Mutating a nanobody against a rhodanese-like protein

The surface this nanobody covers on its target, a rhodanese-like protein from Rubinisphaera, takes in one face of a helix, the strands beside it and the neighbouring loops. All structures and effects here come from computational prediction, so real binding may differ.

Target sequence: MQTINRQQARELIDNEPDLAVVEVLNQEEYADFHLPRAEHVPYGDQFDQQIEQKFSDKTRPMLVYCKNTECPASDKAASRLDELGYRSVFDYEAGKVDWKEAGLPVER

Starting nanobody: QVQLQESGGGLVQPGGSLRLSCAASGDTSSISRVGWYRQSPGKQRELVATIFIANLTSHVYSVKGRFTISRENAKNAWYLQMNSLKPEDTGVYYCHAIARNGPSSWGQGTQVTVSS

The two are predicted to dock like this:
């Protein structure tokens, strides 16, 4: 997996039609706001099953994120995706607060 | 549309090196991702390496550390440097371009044979 910054995350979201964008926070965080195209798969005991069910094609590029740089869930999720065999895993470490504070569009 | 032409394949001994090239023409500004795939005899085509628009790359485990994907924007070209070649690397190598909005494109392939 690779840690990416906001510019790289924006370029992937804007330019990769099959990119899977995954928020790994709880439902309340996802419902509050999320990145464009984001699906919700919380990191936890059922992450492996849920991710493989939603994203069975492991050649799809995967972008994961959580709230901010203090949130460890996206790094853990990205590492787990590598172990599950996903070929291109990107961890947007600065998270959705960084995205929103930069004035970029969000979805609810 | 994008047209792709691979080159640089050939016969090489185990331990040798080859550099594959993929030259693009047509609507090249639409390309967001290029991947190299290979098809070994009797097997399905498999992804080997990918380069994304942000210069992010990935490689399958079996070629990590031996193959390097790169791009040269001035020539609309992508490369696969293949080092420490093994007989199991034998196959037809294809470049594949994914466009931001539109159909993907495949090259016609270039043969790589690793044999003593």
């Amino acid at each position: 997996m690779q840690t990416i910054n906001r510019q790289q995350a924006r370029e992937l979201i804007d330019n990769e039609p099959d990119l899977a964008v995954v928020e790994v926070l709880n439902q309340e965080e996802y419902a509050d706001f999320h990145l464009p195209r984001a699906e919700h798969v919380p990191y936890g005991d059922q992450f492996d099953q849920q991710i493989e069910q939603k994203f069975s094609d492991k050649t799809r590029p995967m972008l994961v994120y959580c709230k901010n740089t203090e949130c460890p869930a996206s790094d853990k999720a990205a590492s787990r995706l590598d172990e599950l065999g996903y070929r291109s895993v990107f961890d947007y470490e600065a998270g959705k607060v960084d995205w929103k504070e930069a004035g970029l569009p969000v979805e609810r | 549309q994008v047209q792709l032409q691979e080159s640089g394949g050939g016969l090489v001994q185990p331990g040798g090196s080859l550099r594959l090239s993929c030259a693009a023409s047509g609507d090249t500004s639409s390309i967001s991702r290029v991947g190299w795939y290979r098809q070994s005899p009797g097997k399905q085509r498999e992804l080997v390496a990918t380069i994304f628009i942000a210069n992010l790359t990935s490689h399958v485990y079996s070629v990590k550390g031996r193959f390097t994907i790169s791009r040269e924007n001035a020539k609309n070209a992508w490369y696969l440097q293949m080092n420490s070649l093994k007989p199991e690397d034998t196959g037809v190598y294809y470049c594949h371009a994914i466009a931001r909005n539109g159909p993907s494109s495949w090259g016609q392939g270039t043969q790589v044979t690793v044999s003593s």

Residues are numbered sequentially along each chain, without an antibody numbering scheme. On the target, the helix presents Gln8, Glu11, Leu12 and Asn15, the strands Gln2, Ile4, Ser88 and Phe90, and the loops Glu16, Pro17, Asp18, Thr59, Pro61 and Arg87. Every mutation is in the binder, and each design is built on and compared with the baseline, the best design so far.

What follows from lysine in place of Ser32, in CDR1?

Prediction: Affinity falls sharply. Serine lies against the target's Asn15 and hydrogen-bonds to its backbone, whereas the lysine design has no reliable binding pose. A long, charged side chain probably cannot fit so close to the helix.

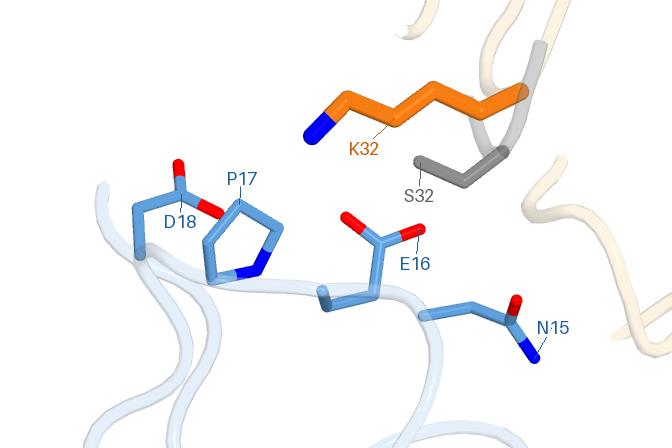
Lysine in place of Ser32 near Asn15 and Glu16, with the old side chain gray, the new one orange and target residues blue. Only one of the repeated predictions is pictured each time, with dashes for its possible hydrogen bonds; a bond that most other predictions lack is treated as absent in the text.

What does glutamate in place of Phe52, in CDR2, do?

Prediction: Affinity drops steeply. Phenylalanine rests among the target's Leu12, Glu16, Pro61, Ser88 and Phe90; with glutamate, the complex cannot be placed with confidence. Burying a negative charge in this largely nonpolar patch, beside another glutamate, is likely to be costly.

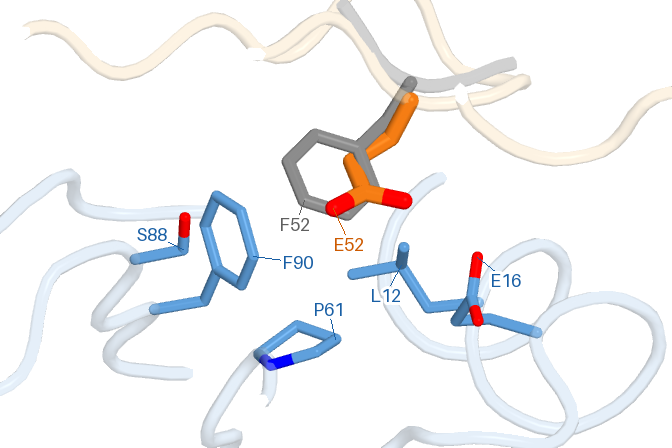
Glutamate in place of Phe52, with Leu12, Glu16, Pro61 and Phe90.

How does leucine in place of Phe52 compare?

Prediction: Affinity holds about level, and phenylalanine stays. Leucine keeps the ring's contacts except the target's Ser88. Binder Ser32 stops packing against Asn15, while binder Leu47 and Ser58 gain contacts with the target's Arg87, which may compensate.

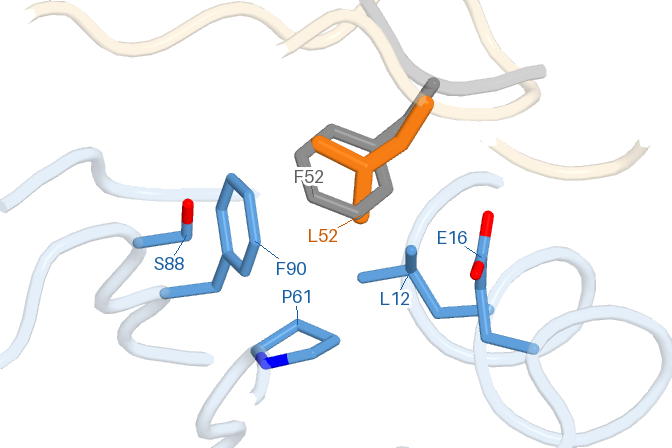
Leucine in place of Phe52, with Leu12, Pro61, Ser88 and Phe90.

And tyrosine in place of Phe52?

Prediction: Affinity is essentially unchanged, and so the baseline stands. Tyrosine preserves the ring's packing and adds a hydrogen bond to the target's Ser88. That bond may only repay the cost of taking the hydroxyl out of water.

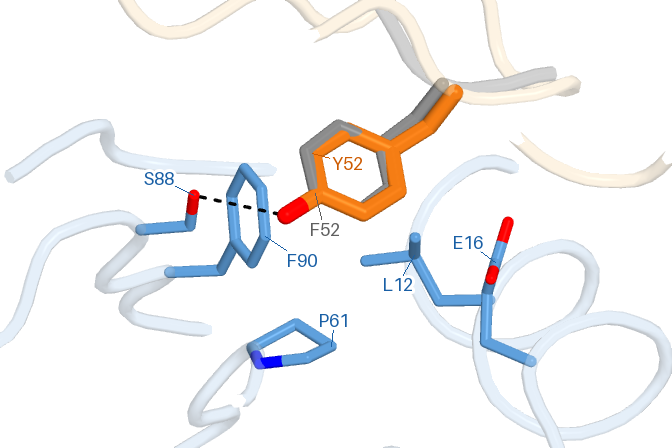
Tyrosine in place of Phe52, with Leu12, Pro61, Ser88 and Phe90.

What happens with glycine in place of Ser58, in CDR2?

Prediction: Affinity falls. Serine both touches and hydrogen-bonds to the target's Ser88, while glycine only grazes Arg87 and Ser88. Losing the hydroxyl's grip on this strand is the likely cause.

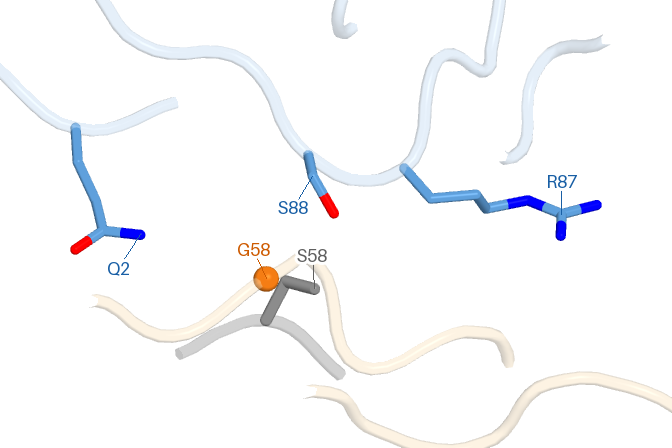
Glycine in place of Ser58, beside Arg87 and Ser88.

How does the design fare with methionine in place of Arg33, in CDR1?

Prediction: There is a large fall in affinity. Arginine forms salt bridges with the target's Glu16 and Asp18 and lies against Glu16 and Pro61. Methionine yields no dependable pose, suggesting that a long side chain without the charge is insufficient.

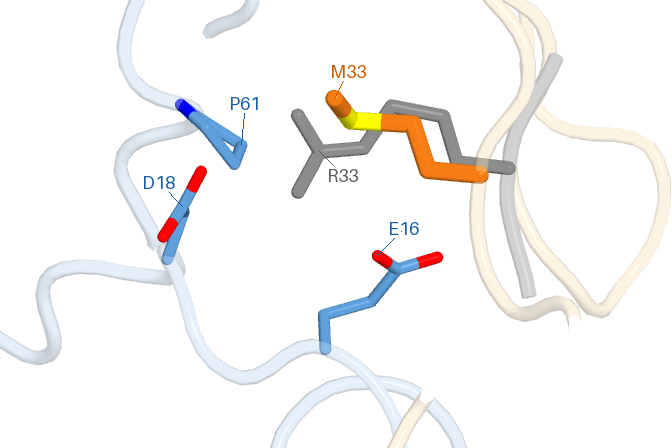
Methionine in place of Arg33, near Glu16, Asp18 and Pro61.

What about valine in place of Ile53, in CDR2?

Prediction: Affinity barely moves, and isoleucine is kept. Isoleucine contacts the target's Asn15; valine touches Glu11 and Leu12 as well, and binder Leu47 reaches the target's Arg87. Either branched side chain seems adequate against the helix, and extra contacts need not bring a gain.

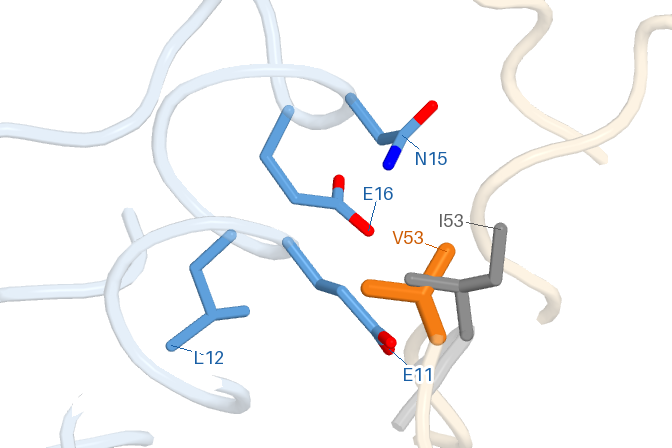
Valine in place of Ile53, with Glu11, Leu12 and Asn15.

What is the effect of phenylalanine in place of Arg33?

Prediction: Affinity falls a long way, and no trustworthy pose emerges. A ring offers nonpolar surface but cannot form arginine's salt bridges, so the target's Glu16 and Asp18 presumably go unpartnered.

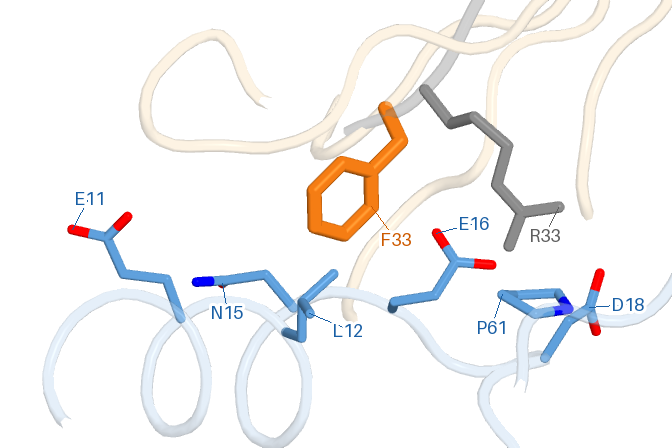
Phenylalanine in place of Arg33, with Glu16, Asp18 and Pro61.

And proline in place of Arg33?

Prediction: Affinity plunges, with the binder's placement left uncertain. Proline may distort the backbone, but all the replacements here remove the positive charge facing the target's acidic loop, which is the simplest shared explanation.

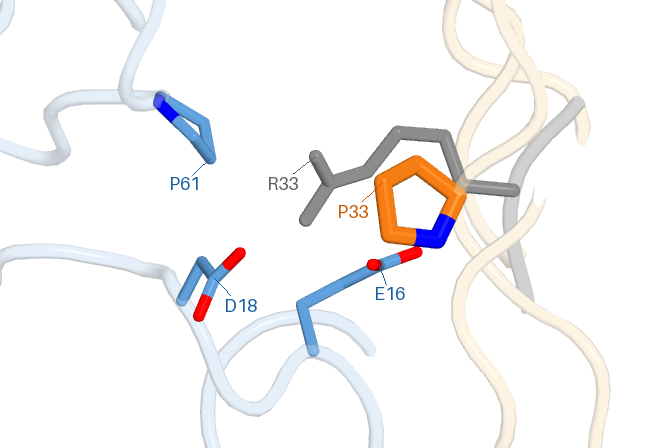
Proline in place of Arg33, near Glu16, Asp18 and Pro61.

What comes of lysine in place of Leu56, in CDR2?

Prediction: Affinity falls heavily. Leucine nestles against the target's Ile4, Leu12 and Phe90, where helix meets strands. The lysine design finds no convincing pose, probably because these hydrophobic residues offer nothing to stabilise a charge.

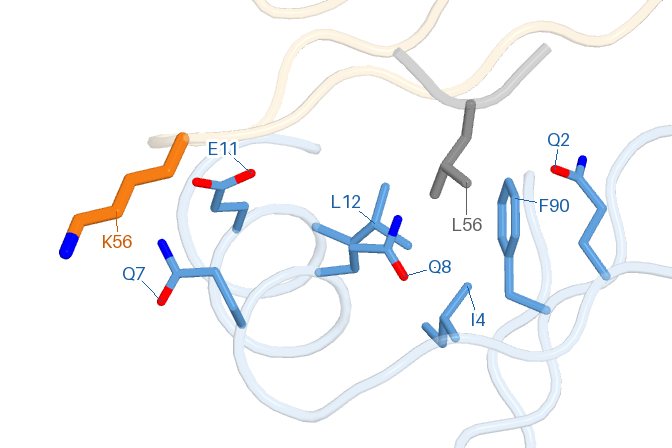
Lysine in place of Leu56, laid onto the baseline's pose near Ile4, Leu12 and Phe90.

How does threonine in place of Ser58 perform?

Prediction: Affinity rises, and this design becomes the baseline. Threonine retains serine's packing and hydrogen bond with the target's Ser88. In the binder's framework, Leu47 takes over from Val60 against the target's Arg87. That Leu47 contact also appears in designs with no gain, so the benefit more plausibly comes from threonine's methyl group filling space or steadying the hydroxyl.

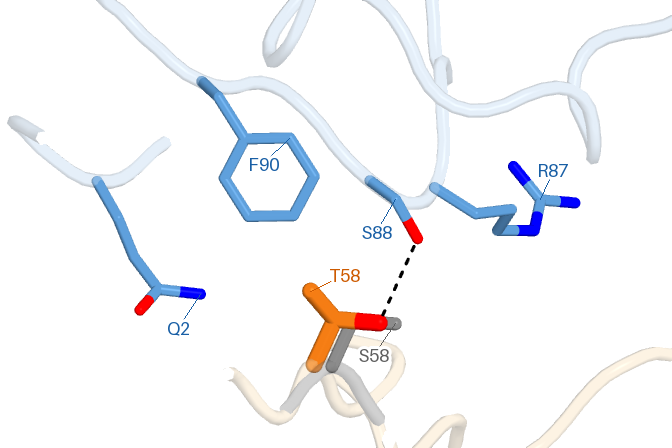
Threonine in place of Ser58, with Arg87, Ser88 and Phe90.

With Thr58 carried forward, what does methionine in place of Phe52 do?

Prediction: Affinity is far lower. Methionine still meets the target's Glu16, Pro61 and Phe90 but loses Leu12 and Ser88. Binder Ile53 gains the target's Glu11, while binder Ser32 no longer packs against Asn15. A slender, flexible chain appears to fill this site poorly despite being hydrophobic.

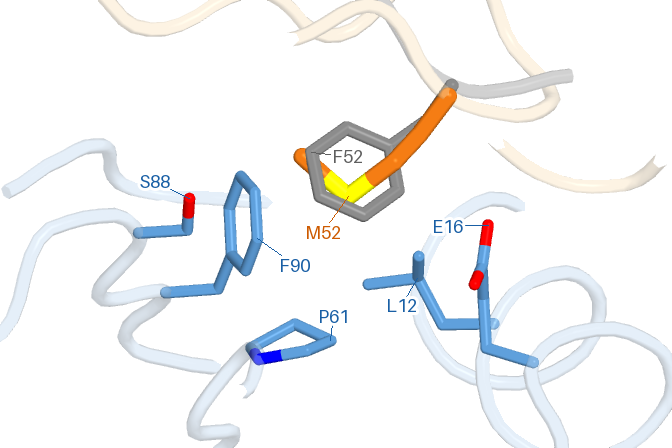
Methionine in place of Phe52, with Leu12, Pro61, Ser88 and Phe90.

What changes with glycine in place of Ala54, in CDR2?

Prediction: Affinity rises, so Gly54 joins Thr58 in the baseline. By now alanine only brushes the target's Gln8 and Glu11, and glycine brushes Glu11 alone. Binder Leu56, however, gains contact with the target's Gln8. Removing the methyl group may let the loop settle more snugly against the helix.

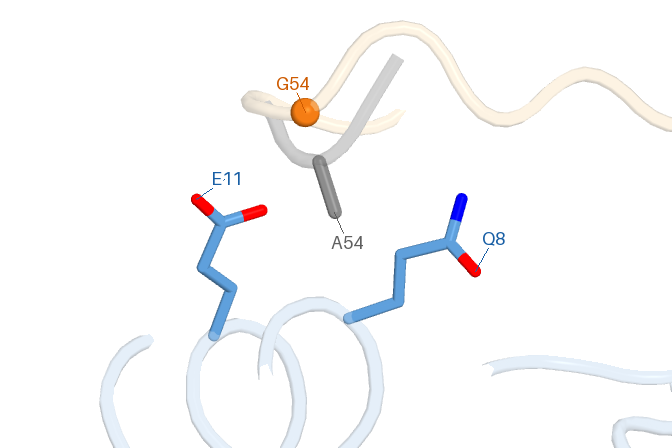
Glycine in place of Ala54, beside Gln8 and Glu11.

What results from alanine in place of Ser32, arginine in place of Phe52 and leucine in place of CDR3's Ile98, together?

Prediction: Affinity falls drastically, and no credible pose remains. In the baseline, Ser32 hydrogen-bonds to the target's Asn15 and Glu16, Phe52 fills the nonpolar patch, and Ile98 touches the target's Pro17. Removing a hydroxyl and burying a charge could both hurt, but the blame cannot be divided among these mutations.

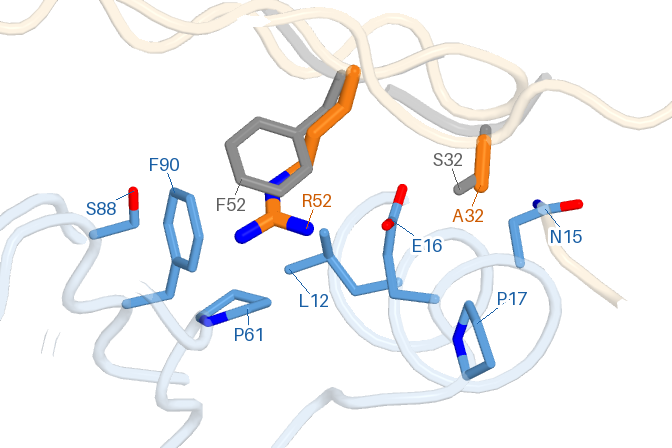
Arginine in place of Phe52 and alanine in place of Ser32, laid onto the baseline's pose near Leu12, Asn15, Glu16 and Phe90.

How does leucine in place of Phe52 fare alongside Thr58 and Gly54?

Prediction: This time affinity falls. Leucine again misses the target's Ser88, and binder Ser32 again loses its packing on Asn15, though binder Ile53 gains the target's Glu11 and Leu12. No new Arg87 contacts appear to compensate, which may explain the difference. A mutation tolerated in one baseline can be costly in another.

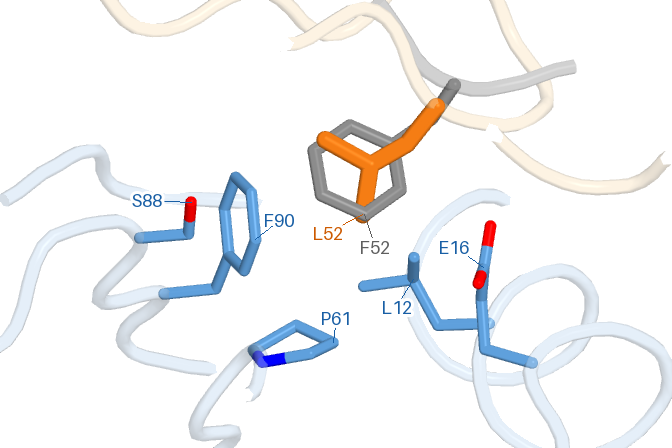
Leucine in place of Phe52, surrounded by Leu12, Glu16, Pro61 and Phe90.

What about combining methionine in place of Thr50, phenylalanine in place of Leu56 and methionine in place of Ile98?

Prediction: Affinity declines steeply. Phe56 keeps leucine's contacts with the target's Gln8, Leu12 and Phe90 but loses Ile4. Met50, in CDR2, skims the target's Thr59 and Ser88, where threonine skims only Ser88, and Met98 still touches Pro17. Added bulk in CDR2 may spoil the fit, although no mutation is isolated here.

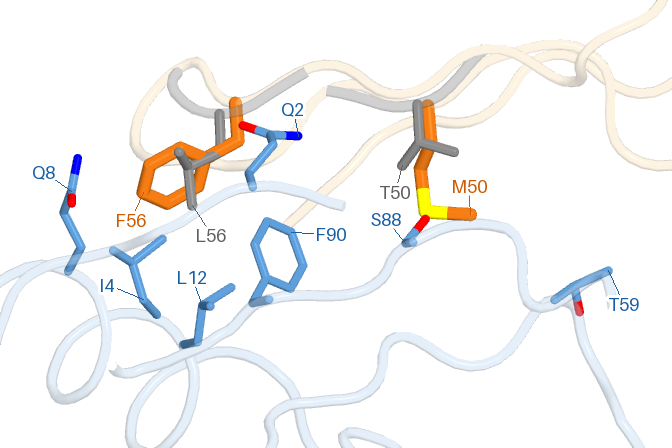
Phenylalanine in place of Leu56 and methionine in place of Thr50, with Ile4, Leu12, Thr59, Ser88 and Phe90.

What follows from methionine in place of both Ile98 and Ala99, with alanine in place of Pro103, all in CDR3?

Prediction: Affinity rises, and all three are kept. As before, position 98 rests on the target's Pro17, position 99 hardly reaches it, and position 103 makes no lasting contact. The contacts do not explain the gain, and no single mutation can claim it.

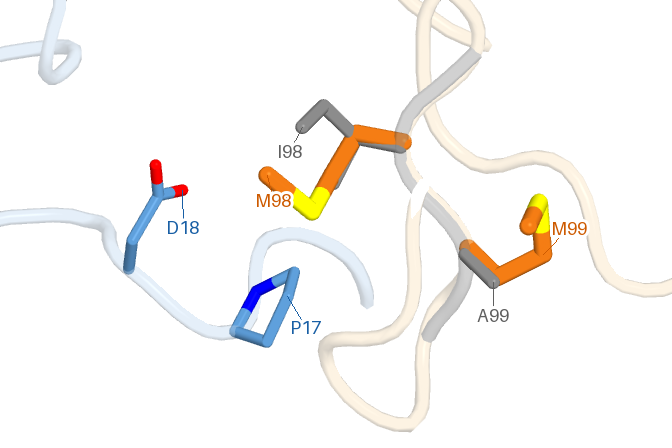
Methionine in place of Ile98 and Ala99, near Pro17 and Asp18.

This design is the best overall. It carries Gly54, Thr58, Met98, Met99 and Ala103, and its predicted affinity is far above that of the starting nanobody.

Final nanobody: QVQLQESGGGLVQPGGSLRLSCAASGDTSSISRVGWYRQSPGKQRELVATIFIGNLTTHVYSVKGRFTISRENAKNAWYLQMNSLKPEDTGVYYCHAMMRNGASSWGQGTQVTVSS

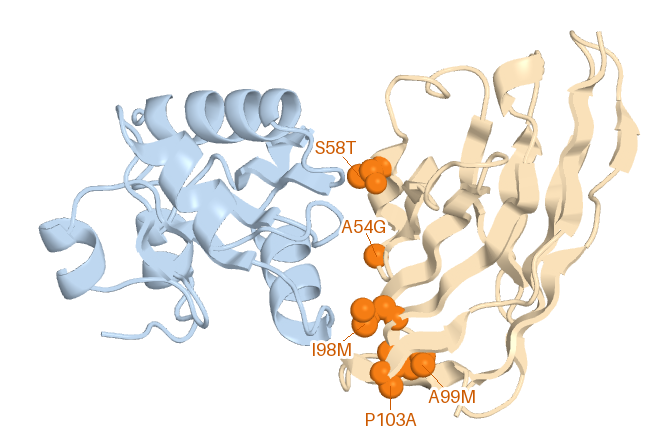
The final complex, with the target pale blue, the binder pale orange and side chains that differ from the start as orange spheres.

The predictions favor a binder that pairs hydrophobic packing with well-placed polar groups. Binder position 52 does best with an aromatic ring against the target's Leu12, Pro61 and Phe90, and position 56 with leucine against Ile4, Leu12 and Phe90. Arginine at binder position 33 answers the target's Glu16 and Asp18. Small hydroxyl side chains suit binder positions 32 and 58: serine beside the target's Asn15 and Glu16, and threonine against Ser88 and Phe90. Glycine is preferred at 54, isoleucine or valine serves at 53, and a nonpolar residue at 98 covers the target's Pro17.

The same predictions argue against charge at binder positions 52 and 56, methionine at 52, lysine at 32, an uncharged residue at 33 and loss of the hydroxyl at 58.